How does a small helical protein get a grip on a surface that is both oily and charged? This site, on a 4'-phosphopantetheinyl transferase domain-containing protein from Saccharomycetales, mixes aromatic rings with lysines, arginines and a few acids. A binder has to cover the rings without leaving charges cut off from water and unpaired.

The target sequence: MTNHIILGIGTDLIRLSRFTKIIQKNGLSSNYISKFSKRILNEKFELIKFDNFKQKNDINMCSKILTSSWSSKEALFKTLDLKDQKLFNFNQWYKINDINGKPIINNLDYIQSYPNEQFLLTLSDDGDYLTSIVLRIKKV

The starting minibinder, 64 residues long: MIEYTLRGVLSALEVLIEFPPEEARRRKEEIVAEVRRRAGPGNEDAQIFIRRLVLIFDSLYSDD

Predicted starting complex, target first:
Amino acid sequence: MTNHIILGIGTDLIRLSRFTKIIQKNGLSSNYISKFSKRILNEKFELIKFDNFKQKNDINMCSKILTSSWSSKEALFKTLDLKDQKLFNFNQWYKINDINGKPIINNLDYIQSYPNEQFLLTLSDDGDYLTSIVLRIKKV
Amino acid sequence: MIEYTLRGVLSALEVLIEFPPEEARRRKEEIVAEVRRRAGPGNEDAQIFIRRLVLIFDSLYSDD
């Protein structure tokens, strides 16, 4: 029997328009948005996709990438113990979809320190709203 | 009211983005000082809020 215990659950609800407004205020190709995206998005797993849509001037997709990444990472943050919350940086965590479209959130350094833990992620959106739910579990 | 959460960090950034860089920096320092004053030195949530806000803000304005 495979046993897991639940160490935490986190949720977030956010409006896509908050990130759209930040993009529109500064311009999608601005240094400000370049620096903003680099602080939020993981360089290896998230930033290349964002930059591809930026080159296409696709504000909506760029906004969705930032919103879903921020929201999933905020939900993830709520599951962490205080000592790990103190060390938290958005761009050390990544949110991707596997080959079947299932969302994944992870941090390779975190899992190296806690090899028996894993995170389960689901997202949903409807119109301007996006929600994220993260479950932190530990294999026993 | 300032939430000492990551949601509150985004809210602070949304306000600061409306100002020119030199005024945004001054206002960021005012936010940090007010959070420290109200929360006191033992409030872990406030310390995390400050660290996240400062890290993101300084990244955004470091070359301006």
């Amino acid at each position: 029997m495979t046993n897991h215990i639940i160490l935490g659950i986190g949720t977030d609800l956010i409006r896509l328009s908050r990130f759209t407004k930040i993009i529109q205020k500064n311009g999608l190709s601005s240094n400000y948005i370049s620096k903003f995206s680099k602080r939020i998005l993981n360089e290896k797993f998230e930033l290349i996709k964002f930059d591809n849509f930026k080159q296409k001037n696709d504000i909506n997709m760029c906004s969705k990438i930032l919103t879903s990444s921020w929201s999933s990472k905020e939900a993830l943050f709520k599951t962490l113990d205080l000592k790990d919350q103190k060390l938290f940086n958005f761009n050390q965590w990544y949110k991707i979809n596997d080959i079947n479209g299932k969302p994944i959130i992870n941090n390779l350094d975190y899992i190296q320190s806690y090899p028996n833990e894993q995170f389960l992620l689901t997202l949903s959106d409807d119109g301007d709203y996006l929600t994220s739910i993260v479950l932190r579990i530990k294999k026993v | 009211m300032i939430e000492y959460t990551l949601r509150g960090v985004l809210s602070a950034l949304e306000v600061l983005i409306e100002f020119p860089p030199e005024e945004a920096r001054r206002r960021k320092e005012e936010i940090v000082a007010e959070v420290r004053r109200r929360a006191g030195p033992g409030n872990e949530d406030a310390q995390i809020f400050i660290r996240r806000l400062v890290l993101i803000f300084d990244s955004l304005y470091s070359d301006d």

Every structure and binding effect here is computed by a predictive model, not measured. Each variant is built on the current lead, the best design so far, and compared with it. Mutations are always in the binder.

## Leu6Glu and Glu44Asn

Would you expect Leu6Glu with Glu44Asn to help the binder engage the target?

Prediction: No, the pair should hinder engagement. Leu6, in helix 1, nestles against the target's Glu74, Phe77, Phe88 and Phe90, while Glu44, in helix 3, forms a salt bridge with target Lys86. The variant cannot be placed reliably, so its contacts are unknown. An acid beside Glu74 and those rings looks costly, but either mutation could be responsible.

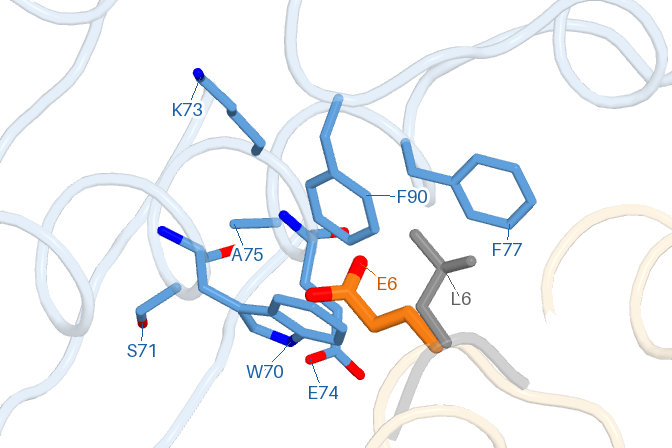
Leu6Glu overlaid on the lead's pose near target Glu74, Phe77 and Phe90, with the old side chain gray, the new one orange and target residues blue. Dashes in these pictures mark polar contacts in a single prediction; the text follows the consensus of the predictions, so the two can differ.

## Asp63Tyr and Asp64Glu

Is the variant with Asp63Tyr and Asp64Glu worth pursuing?

Prediction: No, it is expected to bind worse. In the binder's tail, Asp63 pairs with target Lys35, which Asp64 only grazes. Tyrosine gives up a complementary charge, a plausible cost, though no dependable pose emerges to confirm it.

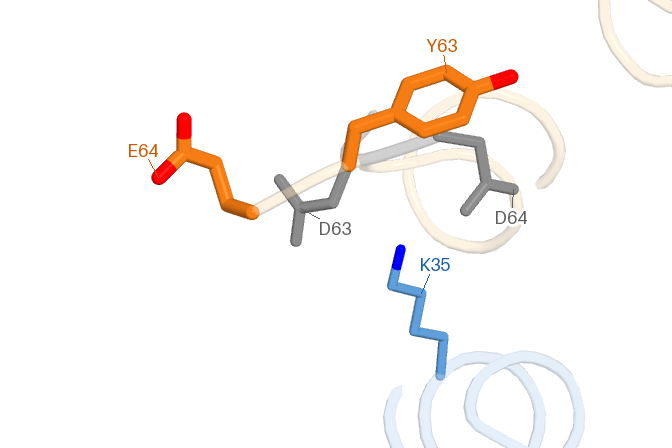
Asp63Tyr and Asp64Glu overlaid on the lead's pose beside target Lys35.

## Leu6Tyr and Glu14Ile

Do Leu6Tyr and Glu14Ile together tend to improve or spoil binding?

Prediction: They tend to spoil it, leaving the binder's placement uncertain. Tyrosine may crowd the aromatic pocket that holds Leu6, and isoleucine cannot keep the salt bridge from Glu14, further along helix 1, to target Arg18. The two effects cannot be separated.

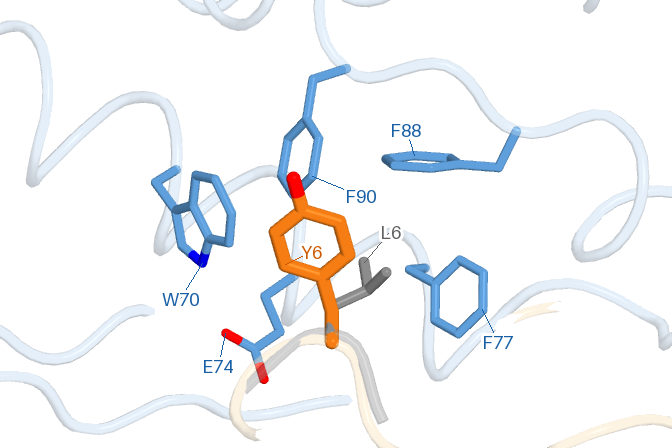
Leu6Tyr overlaid on the lead's pose among target Trp70, Phe77, Phe88 and Phe90.

## Leu10Glu

Would you expect Leu10Glu to help engagement?

Prediction: No, it should hinder it. Leu10, in helix 1, rests against the target's Arg18, Phe19 and Trp70. The variant has no trustworthy pose, but burying a carboxylate against those rings probably costs more than the nearby arginine repays.

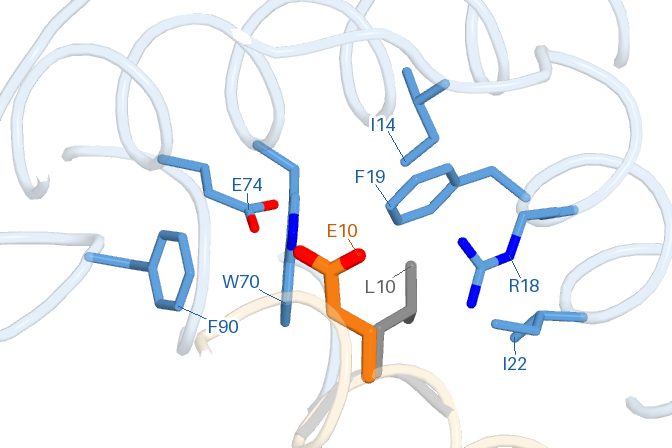
Leu10Glu overlaid on the lead's pose near target Arg18, Phe19 and Trp70.

## Leu10Met

Is the Leu10Met variant worth pursuing?

Prediction: No, it should bind worse, and its docking is unresolved. Methionine is still hydrophobic, but longer and more flexible. This suggests that the patch at target Phe19 and Trp70 favors leucine's branched shape as well as its oiliness.

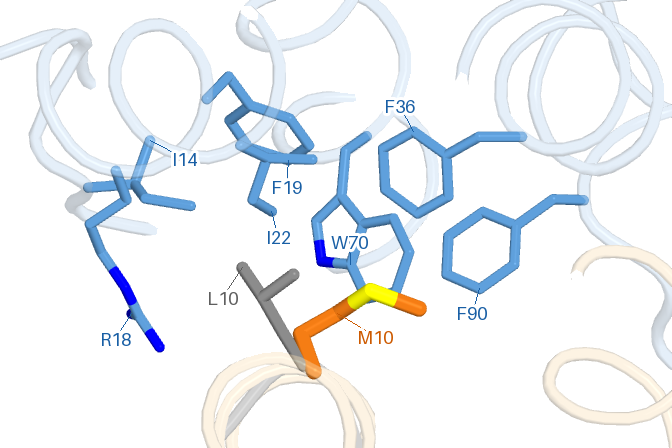
Leu10Met overlaid on the lead's pose near target Phe19, Ile22 and Trp70.

## Leu10Lys and Arg52Lys

Does Leu10Lys with Arg52Lys improve or spoil binding?

Prediction: It tends to spoil it, and no clear pose results. Lysine at position 10 would bring charge to the same aromatic patch. In helix 3, Arg52 hydrogen-bonds to the backbone of target Phe88, which the shorter lysine might not reach. Either could explain the loss.

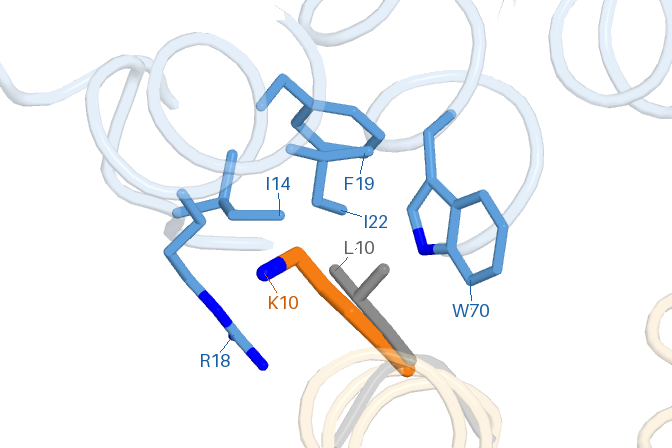
Leu10Lys overlaid on the lead's pose near target Arg18, Phe19 and Trp70.

## Glu14Ala and Arg52Leu

Should Glu14Ala with Arg52Leu help the binder engage?

Prediction: No, engagement should suffer. The new contacts cannot be read reliably, but alanine cannot form a salt bridge with target Arg18, and leucine's side chain cannot hydrogen-bond to target Phe88. One or both of those polar links may matter.

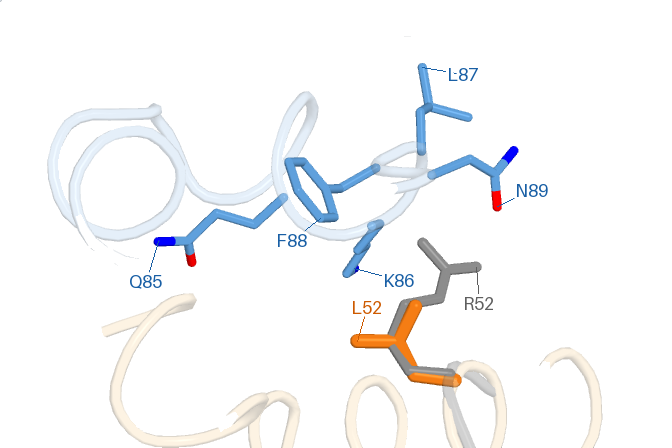
Arg52Leu overlaid on the lead's pose beside the target stretch from Gln85 to Asn89.

## Ile56Tyr and Asp63Ile

Is Ile56Tyr with Asp63Ile worth pursuing?

Prediction: No, modelled binding is worse, with no convincing pose. Ile56, in helix 3, sits against target Trp70 and Phe90, where tyrosine may be too bulky. Isoleucine at position 63 also removes the charge that pairs with target Lys35. The starting design remains the current lead.

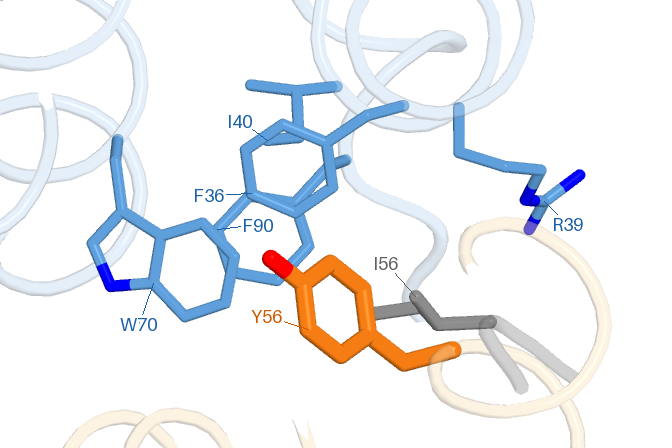
Ile56Tyr overlaid on the lead's pose near target Arg39, Trp70 and Phe90.

## Ser11Thr and Ser59Tyr

Do Ser11Thr and Ser59Tyr tend to improve or spoil binding?

Prediction: They improve it greatly, and this variant becomes the current lead. In helix 1, Thr11 keeps serine's hydrogen bond to target Arg18. In helix 3, Ser59 hardly reaches target Lys35 and Arg39, whereas Tyr59 lies against both, and an aromatic ring suits such long, positive side chains.

Elsewhere, binder Arg7 gains a salt bridge with target Glu74 and contact with target Ile14, while binder Leu10 loses touch with Arg18. The mutations arrive together, so this comparison credits neither alone.

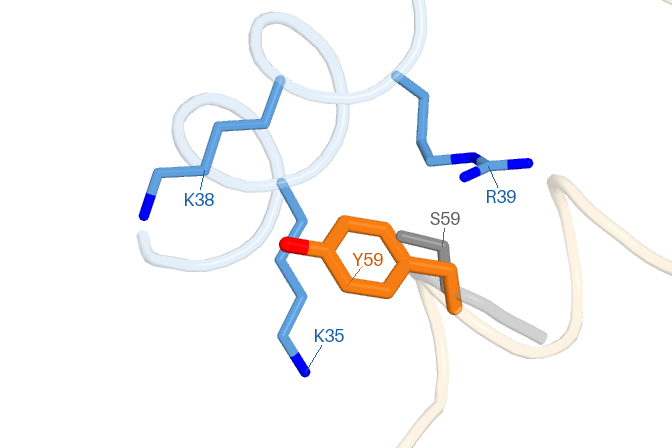
Ser59Tyr with target Lys35, Lys38 and Arg39.

## Glu44Gln and Arg51Lys

Would you expect Glu44Gln with Arg51Lys, both in helix 3, to help?

Prediction: No, engagement seems unaffected, and neither is kept. Gln44 stays against target Leu82 and trades the salt bridge with target Lys86 for a hydrogen bond. Lys51 bonds to the backbone of Lys86, a residue Arg51 only brushes in the current lead. These changes may be minor, or may cancel.

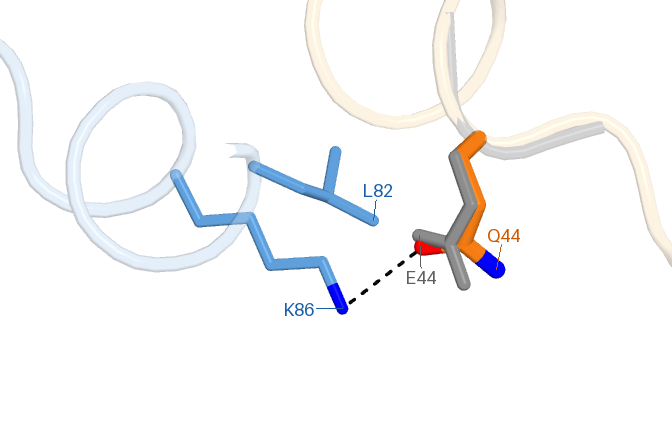
Glu44Gln with target Leu82 and Lys86.

## Glu18Gln

Is the Glu18Gln variant worth pursuing?

Prediction: No, it is expected to bind far worse. Glu18, in helix 1, forms a salt bridge with target Lys25, while Gln18 finds no lasting partner. Binder Ile56 also loses contact with target Phe90. Glutamine is nearly the same size as glutamate, so the missing charge is the likely cause.

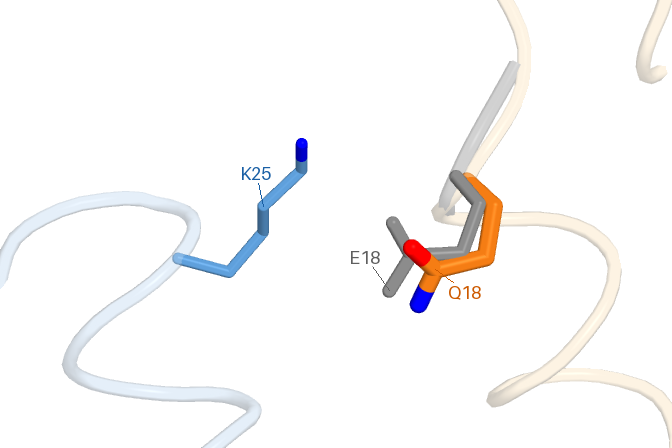
Glu18Gln with target Lys25.

## Arg52His

Does Arg52His tend to improve or spoil binding?

Prediction: It tends to improve it. Arg52 hydrogen-bonds to the target's Asn89 and Phe88 backbone. His52 instead settles against target Phe77 and Phe88 and bonds to the backbone of target Gln85. A compact ring that can both pack and hydrogen-bond seems to suit this aromatic spot. His52 joins Thr11 and Tyr59 in the current lead.

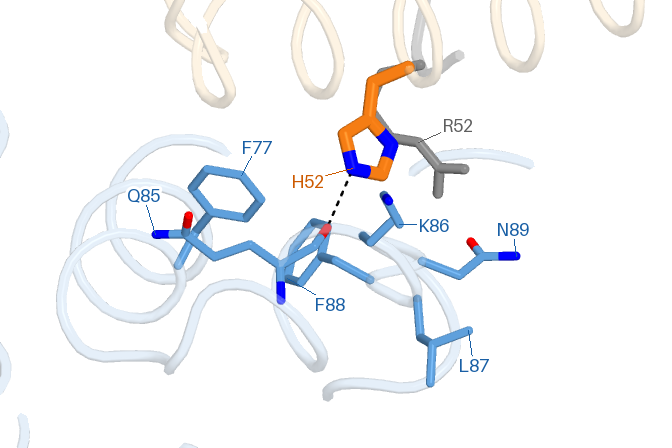
Arg52His with target Phe77, Gln85, Phe88 and Asn89.

## Tyr59Ser and Leu60Ala

Would you expect Tyr59Ser with Leu60Ala to help engagement?

Prediction: No, it seems unaffected, and the current lead stands. Ser59 still meets target Arg39 but lets go of Lys35. Next door in helix 3, Leu60 touches target Tyr32, Lys35 and Phe36, while Ala60 reaches only Tyr32. Other contacts shift, with binder Glu14 now leaning on target Arg18, but they do not clearly explain why the lost packing is tolerated.

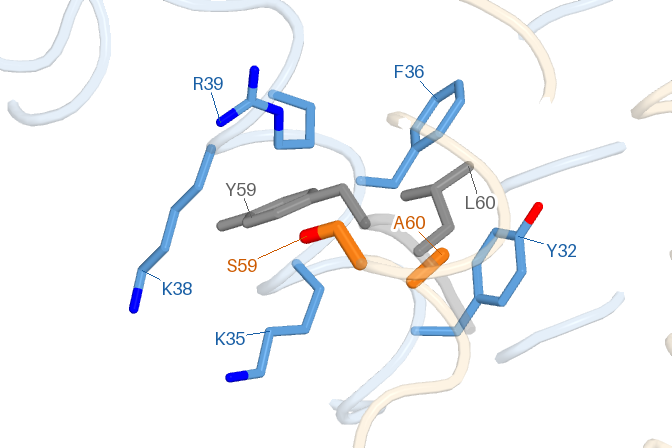
Tyr59Ser and Leu60Ala with target Tyr32, Lys35, Phe36 and Arg39.

## Leu60Ala

Is Leu60Ala worth pursuing by itself?

Prediction: Not for binding, which looks unchanged, so Leu60 stays. Alanine again retains only target Tyr32. Binder His52 loses its contacts with target Phe77 and Gln85, while binder Arg51 gains a bond to the target's Phe88 backbone. Leucine's extra reach appears dispensable, perhaps because the interface readjusts.

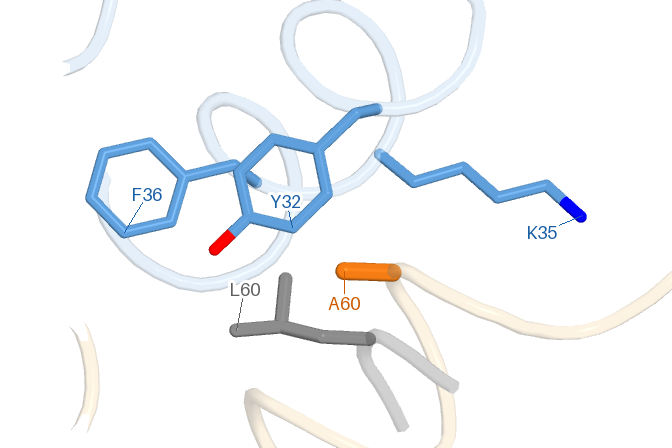
Leu60Ala with target Tyr32, Lys35 and Phe36.

## Asp45Thr

Does Asp45Thr tend to improve or spoil binding?

Prediction: It seems to do neither, and is not kept. Both side chains merely skim target Leu82 from helix 3, although binder Ile48 now rests on that leucine too. Position 45 is probably too peripheral for this swap to matter.

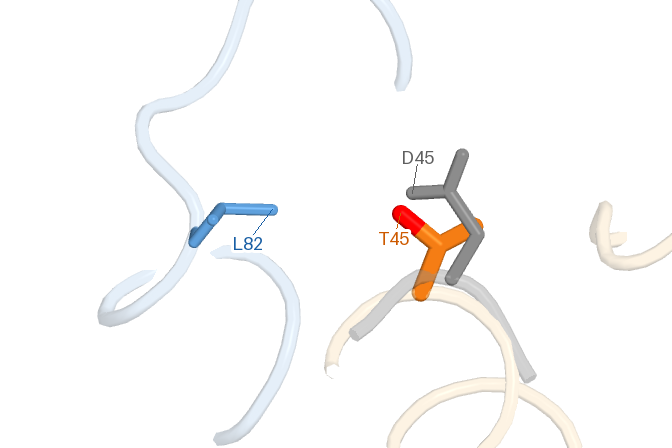
Asp45Thr with target Leu82.

## Tyr59Ser

Would you expect Tyr59Ser alone to help the binder engage?

Prediction: No, it should hinder engagement, so Tyr59 stays. Serine scarcely reaches target Lys35 and Arg39, and binder His52 exchanges its contacts with target Phe77 and Gln85 for a bond to the Phe88 backbone. This isolates a contribution from tyrosine, but one that depends on context: the same mutation is tolerated alongside Leu60Ala, where Ser59 does rest against Arg39.

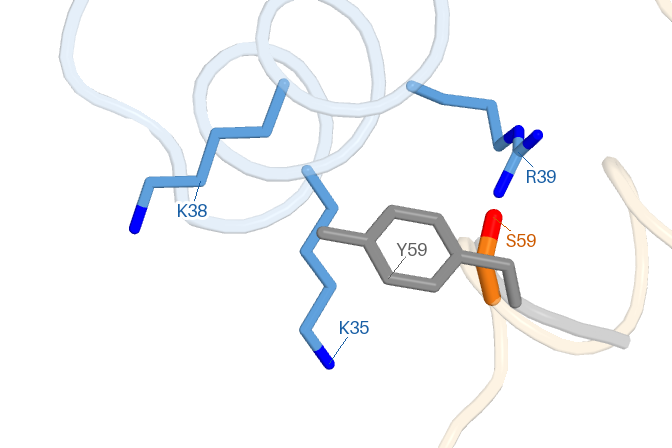
Tyr59Ser with target Lys35, Lys38 and Arg39.

## Glu44Ser

Is the Glu44Ser variant worth pursuing?

Prediction: Not for binding, which should stay about the same. In the current lead, Glu44 leans on target Leu82 without the earlier salt bridge to Lys86. Serine keeps the Leu82 contact, so there is apparently little to lose or gain. Glu44 is retained.

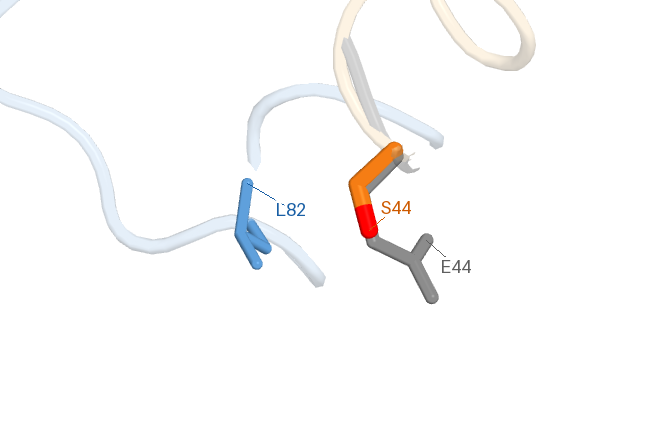
Glu44Ser with target Leu82.

## What this target wants

The best design overall carries Ser11Thr, Arg52His and Ser59Tyr. Its interface is modelled with confidence, and it is predicted to bind far better than the start.

Its sequence: MIEYTLRGVLTALEVLIEFPPEEARRRKEEIVAEVRRRAGPGNEDAQIFIRHLVLIFDYLYSDD

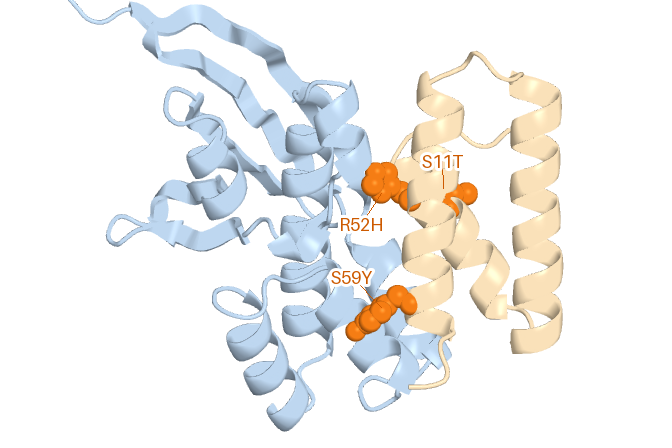
The whole final complex, with the target pale blue, the binder pale orange and the side chains from Ser11Thr, Arg52His and Ser59Tyr as orange spheres.

On helix 1, the predictions favor leucines against the target's aromatic rings, flanked by matching charges. The clearest cases are Leu10, facing target Phe19 and Trp70, and Glu18, paired with target Lys25. Leu6 in its aromatic pocket, and Thr11 and Glu14 at target Arg18, fit the pattern but are tested only in double mutations. Arg7, never varied, bridges target Asp12 and Glu74.

On helix 3, they favor rings: histidine at position 52 against target Phe77 and Phe88, and tyrosine at 59 against target Lys35 and Arg39, at least while Leu60 is present. Ile56 supplies a hydrophobic contact with target Phe90. Positions 44, 45, 51 and 60 look more forgiving.

The predictions argue most strongly against neutralizing Glu18, and also against putting a charge or methionine at position 10. More tentatively, they disfavor charge or extra bulk at position 6, a large ring at 56, and loss of the acid at 63.